The target is a bacterial plasmid stabilization protein.

Target sequence (residues cited without a prefix): MILARTERFKKEFTRLPLSLKGRAEKQLALLLQNPAHPSLHVEKMRGYPDIWEGRIAEGYRFTFQITGTAYLLRRIGTHDILKRP

Starting antibody Fv (heavy chain H: and light chain L:, each numbered sequentially): VH: DVQLQESGPSLVKPSQTLSLTCSVTGDSISSNGWSWIRKFPGNRLEYMGYVLREGFTDYNPSLKSRISITRDTSKNQYYLDLNSVTTEDTATYYCANADGRYWGQGTLVTVSA VL: DIVLTQSPATLSVTPGNSVSLSCRASQSVYFLLHWYQQKSHESPRLLIKYAKTLESGIPSRFSGSGSGTDFTLSINSVETEDFGMYFCQQLFDVPFTFGGGTKLEIK

Structure prediction before any mutation:
Amino acid sequence: MILARTERFKKEFTRLPLSLKGRAEKQLALLLQNPAHPSLHVEKMRGYPDIWEGRIAEGYRFTFQITGTAYLLRRIGTHDILKRP
Amino acid sequence: DVQLQESGPSLVKPSQTLSLTCSVTGDSISSNGWSWIRKFPGNRLEYMGYVLREGFTDYNPSLKSRISITRDTSKNQYYLDLNSVTTEDTATYYCANADGRYWGQGTLVTVSA
Amino acid sequence: DIVLTQSPATLSVTPGNSVSLSCRASQSVYFLLHWYQQKSHESPRLLIKYAKTLESGIPSRFSGSGSGTDFTLSINSVETEDFGMYFCQQLFDVPFTFGGGTKLEIK
Repeated sequence: MILARTERFKKEFTRLPLSLKGRAEKQLALLLQNPAHPSLHVEKMRGYPDIWEGRIAEGYRFTFQITGTAYLLRRIGTHDILKRP
Repeated sequence: DVQLQESGPSLVKPSQTLSLTCSVTGDSISSNGWSWIRKFPGNRLEYMGYVLREGFTDYNPSLKSRISITRDTSKNQYYLDLNSVTTEDTATYYCANADGRYWGQGTLVTVSA
Repeated sequence: DIVLTQSPATLSVTPGNSVSLSCRASQSVYFLLHWYQQKSHESPRLLIKYAKTLESGIPSRFSGSGSGTDFTLSINSVETEDFGMYFCQQLFDVPFTFGGGTKLEIK
């Protein structure tokens, strides 16, 4: 598996509070190592085919698709991103 | 078993487009992500980019907008196009699956006037 | 780009002895590091995935260790078929850069 990043994800990542960027990177690496890890809170999103959500920190989420041998990272930010994942 | 085979020209003139094909057997191209990697004289490996099942791509920024990686699922093939080549693009080109488990044998491409 | 620095550039060893190869990253790549072997006129062969996991079919004399920025490939009791180039690759962020390689040669 690899991490793939959309341009939107890259832009949103740069806008994260500086204090959260390291934790976000750690959670993304953990997604590759153990997607079932309790701190990730990985869940399939209802109403969006093949889109999943995961947790960075309190109030912060990311969304992704599973595409063959890649996690395609779509959005990252406050949980408001879940309105358009 | 999954097998990858590069094909294309071994000699390309400067300013032309280098076009290579990777033929995949033993699995569907839709089940993986697929990469191009090249090895320069002097044993330096460079990651060029990948294409995913949905056609999503991500490229090495050093290749800027002159690289294109595409796929054709009906032929079970994926492709490299590298525009405006120079002698510095002389290398052995490899196709590989995105996580590096399967590699083609490599094909040497020389860019020379 | 994340730079991977491999050392030493060349390592001469007598078969039967053990060696360690170093790969250092310019920033943390966590555990997202692969090790490859490439012999003359062959394609790269994956040895170790995710810093520590031995790939199927690779002899157990190969092992990987490290995380973050410092990684080691160890070969216990080098055999004659082990001579060649060794590369590390990070898979944390595009471009998925490679190290400059270590040439393992017979002493």

All structures and binding outcomes here are computed predictions, with no affinity measurements behind them.

Mutant 1 makes H:p.Ala98Val in CDR-H3 of the starting design, where the alanine rests against Ile2 in a target strand. It ranks higher and becomes the parent. Valine keeps that contact, and its branched side chain probably fits more snugly against the hydrophobic isoleucine. Elsewhere, L:Tyr30 gains a hydrogen bond to the Lys26 backbone, and H:Asn32 loses one to Thr69.

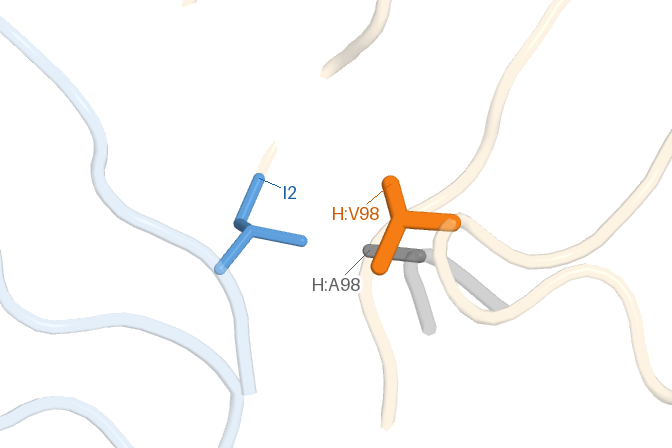
H:p.Ala98Val beside Ile2, with the old side chain gray, the new one orange and the target blue. The close-ups each come from a single predicted structure, whose polar contacts are dashed; the description keeps to bonds found in a majority of the models.

Mutant 2 combines H:p.Ser31Arg/L:p.Leu32Val/L:p.Asp93Phe/L:p.Val94Asp. In CDR-H1, H:Ser31 grazes Thr69, and in CDR-L1, L:Leu32 meets the target's Leu32. In CDR-L3, L:Asp93 forms a salt bridge with Arg5, while L:Val94 has no steady partner. The set is predicted to improve binding and is carried forward.

L:Asp94 takes over the Arg5 salt bridge, and L:Phe93 lies against Glu25 on the target helix. L:Phe92 gains Leu28 and Ala29, and L:Tyr30 trades its Lys26 hydrogen bond for one to Glu25. L:Val32 keeps the leucine's contact, while H:Arg31 only brushes Gly68 and Thr69. Shifting the acid may preserve charge pairing while making room for helix packing, though no mutation can be credited alone.

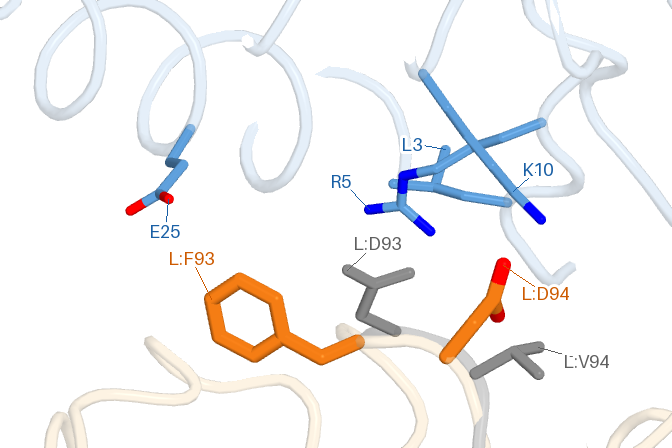
L:p.Asp93Phe/L:p.Val94Asp with Leu3, Arg5, Lys10 and Glu25.

Mutant 3 is H:p.Arg53Ala/H:p.Asp99Leu. The CDR-H2 arginine leans on Thr67, and the CDR-H3 aspartate scarcely reaches Met1. The predicted effect is positive, making this the new parent. H:Ala53 has no stable contact, but H:Leu99 settles against Met1 and Thr69, and L:Phe92 extends to Leu32. H:Asn32 and H:Gly33 loosen their hold on Thr69. A nonpolar side chain plausibly suits the methionine better than a carboxylate, although removing the arginine could also contribute.

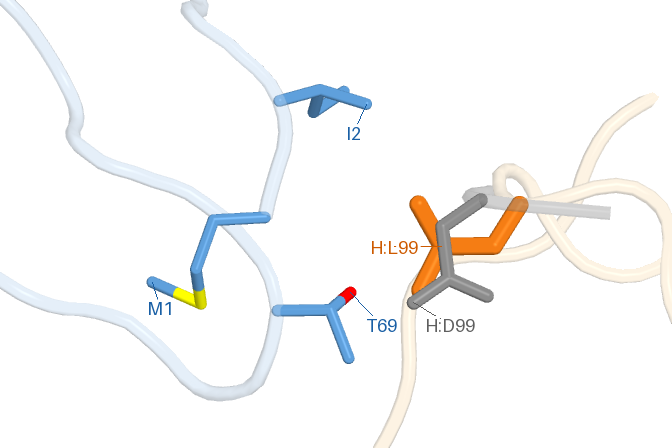
H:p.Asp99Leu with Met1, Ile2 and Thr69.

Mutant 4, H:p.Phe56Thr, replaces a CDR-H2 ring that covers Ala4, Thr6 and Leu72. It ranks about level with the parent, which stays. Of these partners, threonine keeps only Leu72, and the salt bridge that L:Asp94 makes to Lys10 in the parent is lost. However, H:Leu52 picks up Ala4 and Thr67, and the H:Glu54 backbone hydrogen-bonds to Thr67. Neighbours in the loop seem able to compensate for the missing ring.

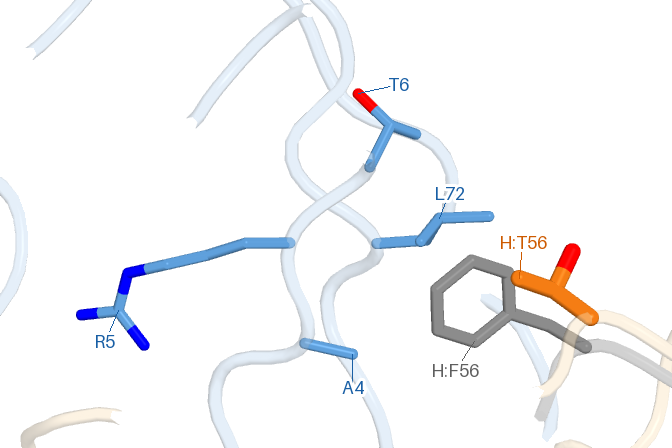
H:p.Phe56Thr with Ala4, Arg5, Thr6 and Leu72.

Mutant 5 carries L:p.Tyr50Asn in CDR-L2, where the tyrosine hydrogen-bonds to the Met1 backbone. Predicted binding is essentially unchanged, and the mutation is not kept. The shorter asparagine finds no lasting partner, and the bridge from L:Asp94 to Lys10 again disappears. The bond to the target's terminus may be worth little, since water can often satisfy such groups equally well.

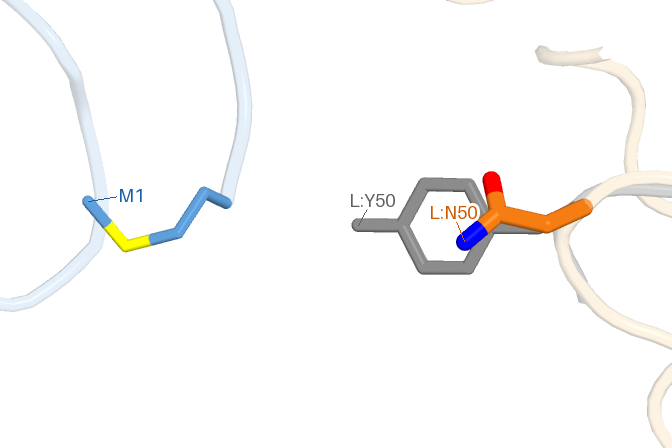
L:p.Tyr50Asn near Met1.

Mutant 6 pairs H:p.Phe56Tyr/L:p.Phe92Glu. H:Phe56 lies over Ala4, Thr6 and Leu72. L:Phe92, in CDR-L3, nestles among Leu3, Glu25, Leu28, Ala29 and Leu32, with its backbone hydrogen-bonded to Arg5. The mutant ranks far lower than the parent.

H:Tyr56 retains Ala4 and Leu72 and bonds to the Arg5 backbone. L:Glu92 keeps its backbone bond and forms a salt bridge with Arg5, which L:Asp94 loses, but all of the ring's packing is gone. Abandoning this largely hydrophobic patch is the likely cost, though the tyrosine's share is not isolated.

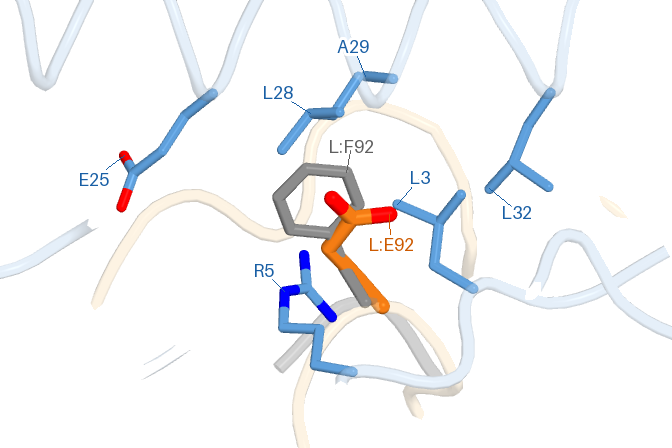
L:p.Phe92Glu with Leu3, Arg5, Glu25, Leu28, Ala29 and Leu32.

Mutant 7 introduces H:p.Glu54Asn at a CDR-H2 position that touches Thr67. The predicted effect is neutral, so the parent stands. Asparagine holds that contact and adds a backbone hydrogen bond, and H:Leu52 also reaches Thr67. Meanwhile H:Phe56 loses Ala4 and L:Phe92 loses Leu32. The gains and losses may cancel, and the glutamate's charge appears unnecessary.

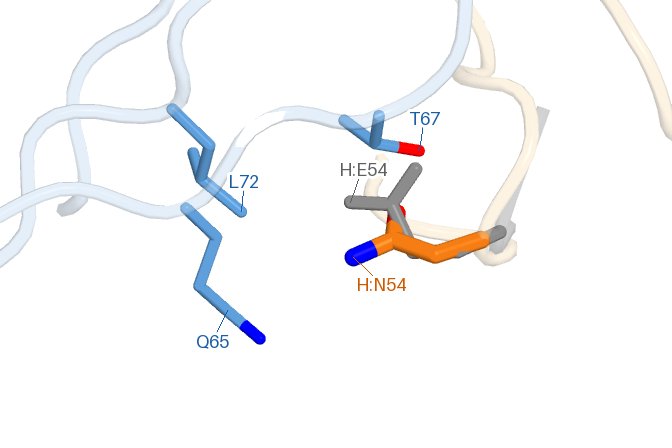
H:p.Glu54Asn with Gln65, Thr67 and Leu72.

Mutant 8 is H:p.Asn32Phe/L:p.Tyr30Pro/L:p.Phe31Leu/L:p.Phe92Leu. H:Asn32 sits at the fringe of Thr69. In CDR-L1, L:Tyr30 runs along Glu25, Lys26 and Ala29, hydrogen-bonding to Glu25, and L:Phe31 covers Ala29, Leu32 and Gln33. L:Phe92 occupies the patch between Leu3 and the helix. The combination is predicted to impair binding severely and is dropped.

H:Phe32 contacts Thr69 as H:Leu99 lets go of it. L:Pro30 touches Ala29 and makes a backbone bond to Gln33, L:Leu31 keeps only Gln33, and L:Leu92 retains just Ala29 and its Arg5 backbone bond. Stripping these rings together probably leaves too much of the helix uncovered.

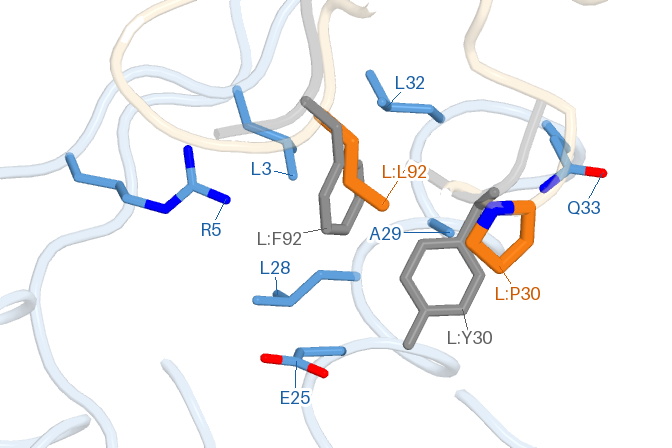
L:p.Phe92Leu/L:p.Tyr30Pro with Leu3, Arg5, Glu25, Leu28, Ala29, Leu32 and Gln33.

Mutant 9 makes L:p.Phe92Leu alone, replacing the ring that spans Leu3 and the helix from Glu25 to Leu32. It ranks lower, and the parent is retained. Leucine preserves the Arg5 backbone bond and reaches Leu28 and Ala29, but misses Leu3, Glu25 and Leu32. L:Tyr30 switches its hydrogen bond from Glu25 to the Gly22 backbone, and L:Phe31 loses Leu32. Hydrophobicity alone seems insufficient here, as the site apparently needs the breadth of a ring.

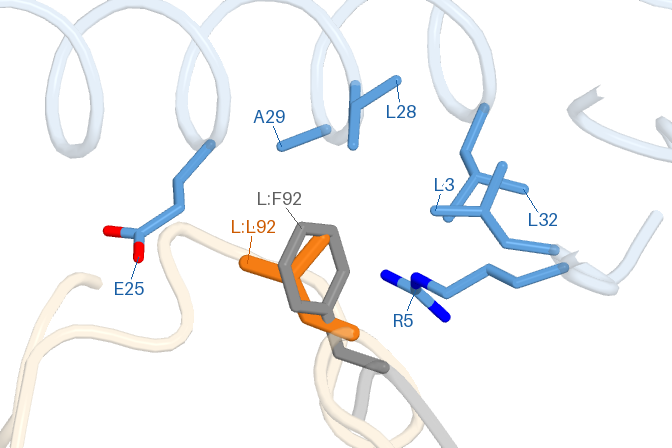
L:p.Phe92Leu with Leu3, Arg5, Glu25, Leu28, Ala29 and Leu32.

Mutant 10 brings together H:p.Tyr50Trp/H:p.Glu54Met/L:p.Phe93Asp/L:p.Phe96Val. In CDR-H2, H:Tyr50 lies on Ile2 and Ala4, and H:Glu54 on Thr67. In CDR-L3, L:Phe93 meets Glu25 and L:Phe96 meets Ile2. The predicted effect is negative, and none of the mutations is adopted.

Tryptophan keeps the tyrosine's partners, but H:Met54 and L:Asp93 only skim Thr67 and Arg5, respectively, and L:Val96 falls short of the target. H:Leu52, H:Phe56 and H:Leu99 also shed contacts. Thinner packing around the target's first strand could explain the decline, though it cannot be assigned to one mutation.

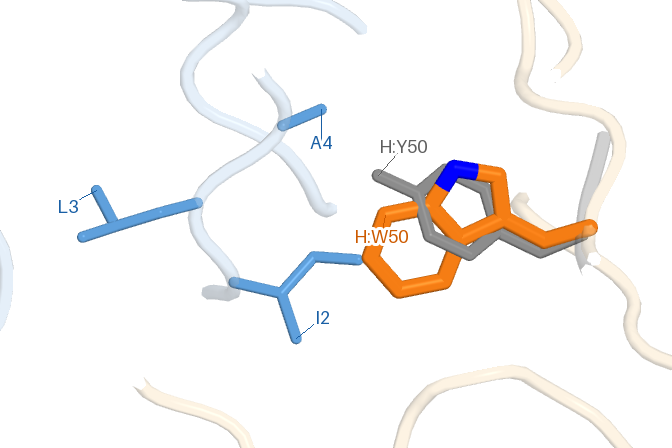
H:p.Tyr50Trp with Ile2, Leu3 and Ala4.

Mutant 11, H:p.Asn32Lys, changes a CDR-H1 residue in marginal contact with Thr69. Its rank is about the same, leaving the parent in place. Lysine lies against Thr69 and the H:Gly33 backbone regains its hydrogen bond there, but H:Leu99 loses touch with that threonine. One way of holding this loop seems simply to replace another.

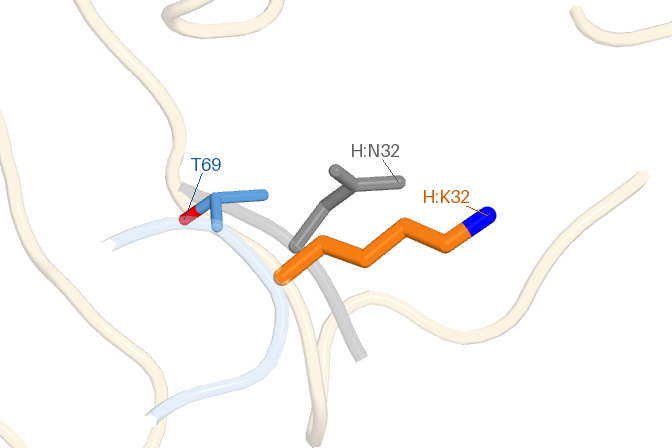
H:p.Asn32Lys beside Thr69.

Mutant 12 combines H:p.Leu52Lys/H:p.Glu54His/L:p.Phe93Asp/L:p.Phe96Leu. In the parent these residues contact Ala70, Thr67, Glu25 and Ile2, respectively. It ranks much lower and is set aside. No reliable bound arrangement is predicted, so contacts cannot explain the result. Placing lysine against a nonpolar strand residue while removing CDR-L3 rings may be costly, but that remains conjecture.

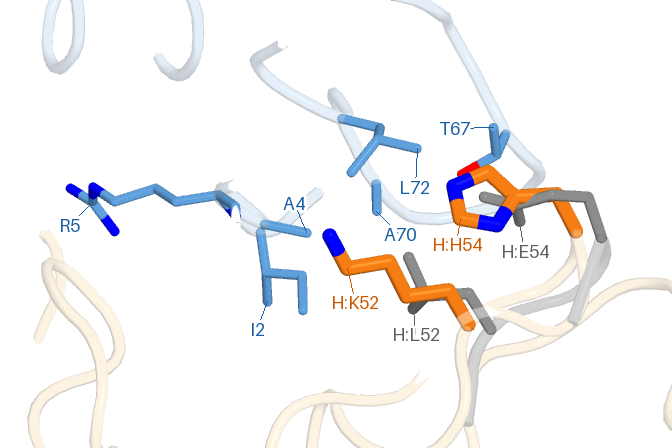
H:p.Leu52Lys/H:p.Glu54His laid onto the parent's pose, with Ile2, Ala4, Arg5, Thr67, Ala70 and Leu72.

Mutant 13 makes L:p.Tyr50Pro, replacing the CDR-L2 tyrosine that bonds to the Met1 backbone. Binding is predicted to stay much the same, and the parent is kept. Proline has no steady contact, H:Leu99 slips off Met1 and Thr69, and L:Asp94 loses Lys10. As with asparagine, the tyrosine appears dispensable. The result also cautions against crediting the gain in mutant 3 solely to the contacts of H:Leu99.

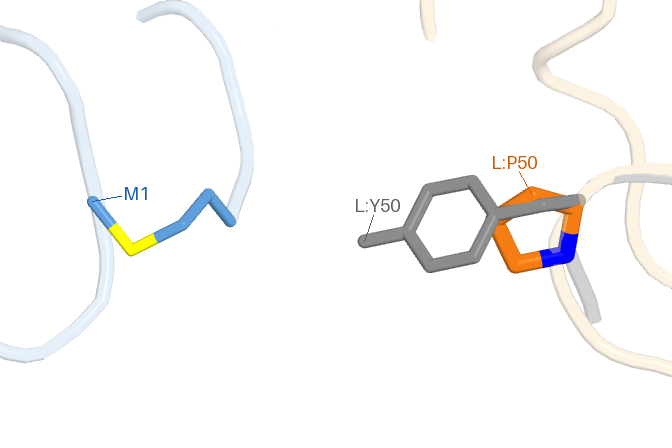
L:p.Tyr50Pro near Met1.

Mutant 14 is L:p.Phe31Leu/L:p.Phe93Leu. The first ring covers Ala29, Leu32 and Gln33, and the second rests on Glu25. The pair is predicted to impair binding and is not carried forward. L:Leu31 holds only Gln33, while L:Leu93 leaves Glu25 and barely reaches Arg5. L:Tyr30 loses its Glu25 hydrogen bond, and L:Phe92 loses Leu28 and Leu32. The rings may brace one another against the helix, so that shrinking some unsettles the rest.

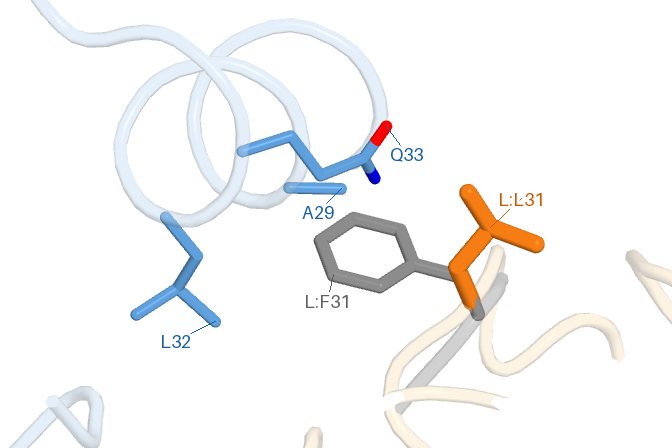
L:p.Phe31Leu with Ala29, Leu32 and Gln33.

Mutant 15 carries L:p.Tyr30Ile/L:p.Phe93Lys. The tyrosine lines Glu25, Lys26 and Ala29 and hydrogen-bonds to Glu25, which the phenylalanine also touches. The predicted effect is strongly negative, so the parent remains. Isoleucine keeps the tyrosine's packing partners but cannot form its side-chain bond, and lysine makes a salt bridge with Glu25. L:Phe31 loses Leu32, and L:Phe92 loses both Leu28 and Leu32. The new ion pair apparently cannot offset the looser cover over the helix, although the two mutations are not separated.

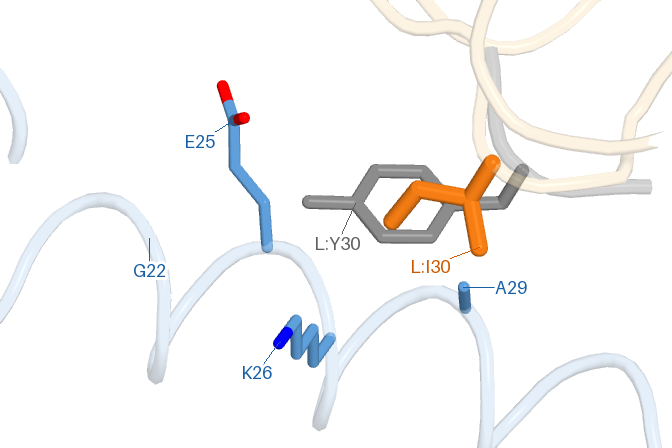
L:p.Tyr30Ile with Gly22, Glu25, Lys26 and Ala29.

The best design overall is mutant 3, which ranks far higher than the start and has a confidently predicted interface. It carries H:p.Ser31Arg/H:p.Arg53Ala/H:p.Ala98Val/H:p.Asp99Leu and L:p.Leu32Val/L:p.Asp93Phe/L:p.Val94Asp.

Final sequences: VH: DVQLQESGPSLVKPSQTLSLTCSVTGDSISRNGWSWIRKFPGNRLEYMGYVLAEGFTDYNPSLKSRISITRDTSKNQYYLDLNSVTTEDTATYYCANVLGRYWGQGTLVTVSA VL: DIVLTQSPATLSVTPGNSVSLSCRASQSVYFVLHWYQQKSHESPRLLIKYAKTLESGIPSRFSGSGSGTDFTLSINSVETEDFGMYFCQQLFFDPFTFGGGTKLEIK

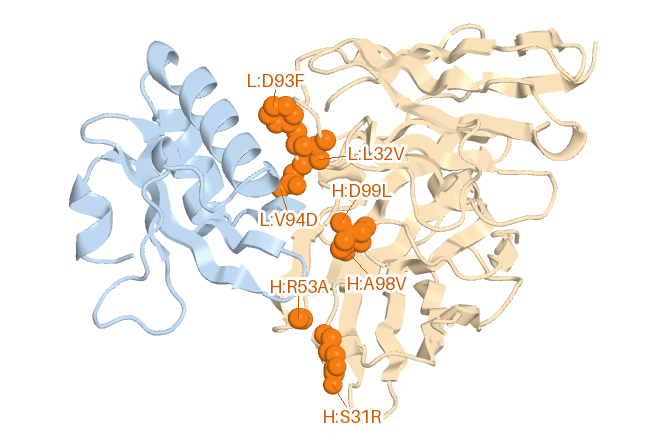
The whole final complex, with the target pale blue, the binder pale orange and side chains that differ from the start as orange spheres.

For this target, the predictions favor aromatic cover over the helix from Glu25 to Gln33. The clearest case is L:Phe92, which links that helix to Leu3 and for which even leucine falls short. L:Tyr30, L:Phe31 and L:Phe93 also look worth keeping, though their replacements all come in combinations.

Around Ile2 and Ala4, the predictions favor nonpolar packing. Valine is preferred to alanine at H:98, and H:Tyr50 and L:Phe96 surround the same strand, with H:Leu52 on Ala70 and H:Leu99 on Met1 nearby. Acidic side chains fit at L:94, facing Arg5 and Lys10, and at H:58, which pairs with Lys10 despite lying near Glu7.

H:32, H:54, H:56 and L:50 tolerate the single substitutions tried, without predicted gain. The changes to avoid are shrinking the light-chain rings on the helix and giving up their packing for a new salt bridge.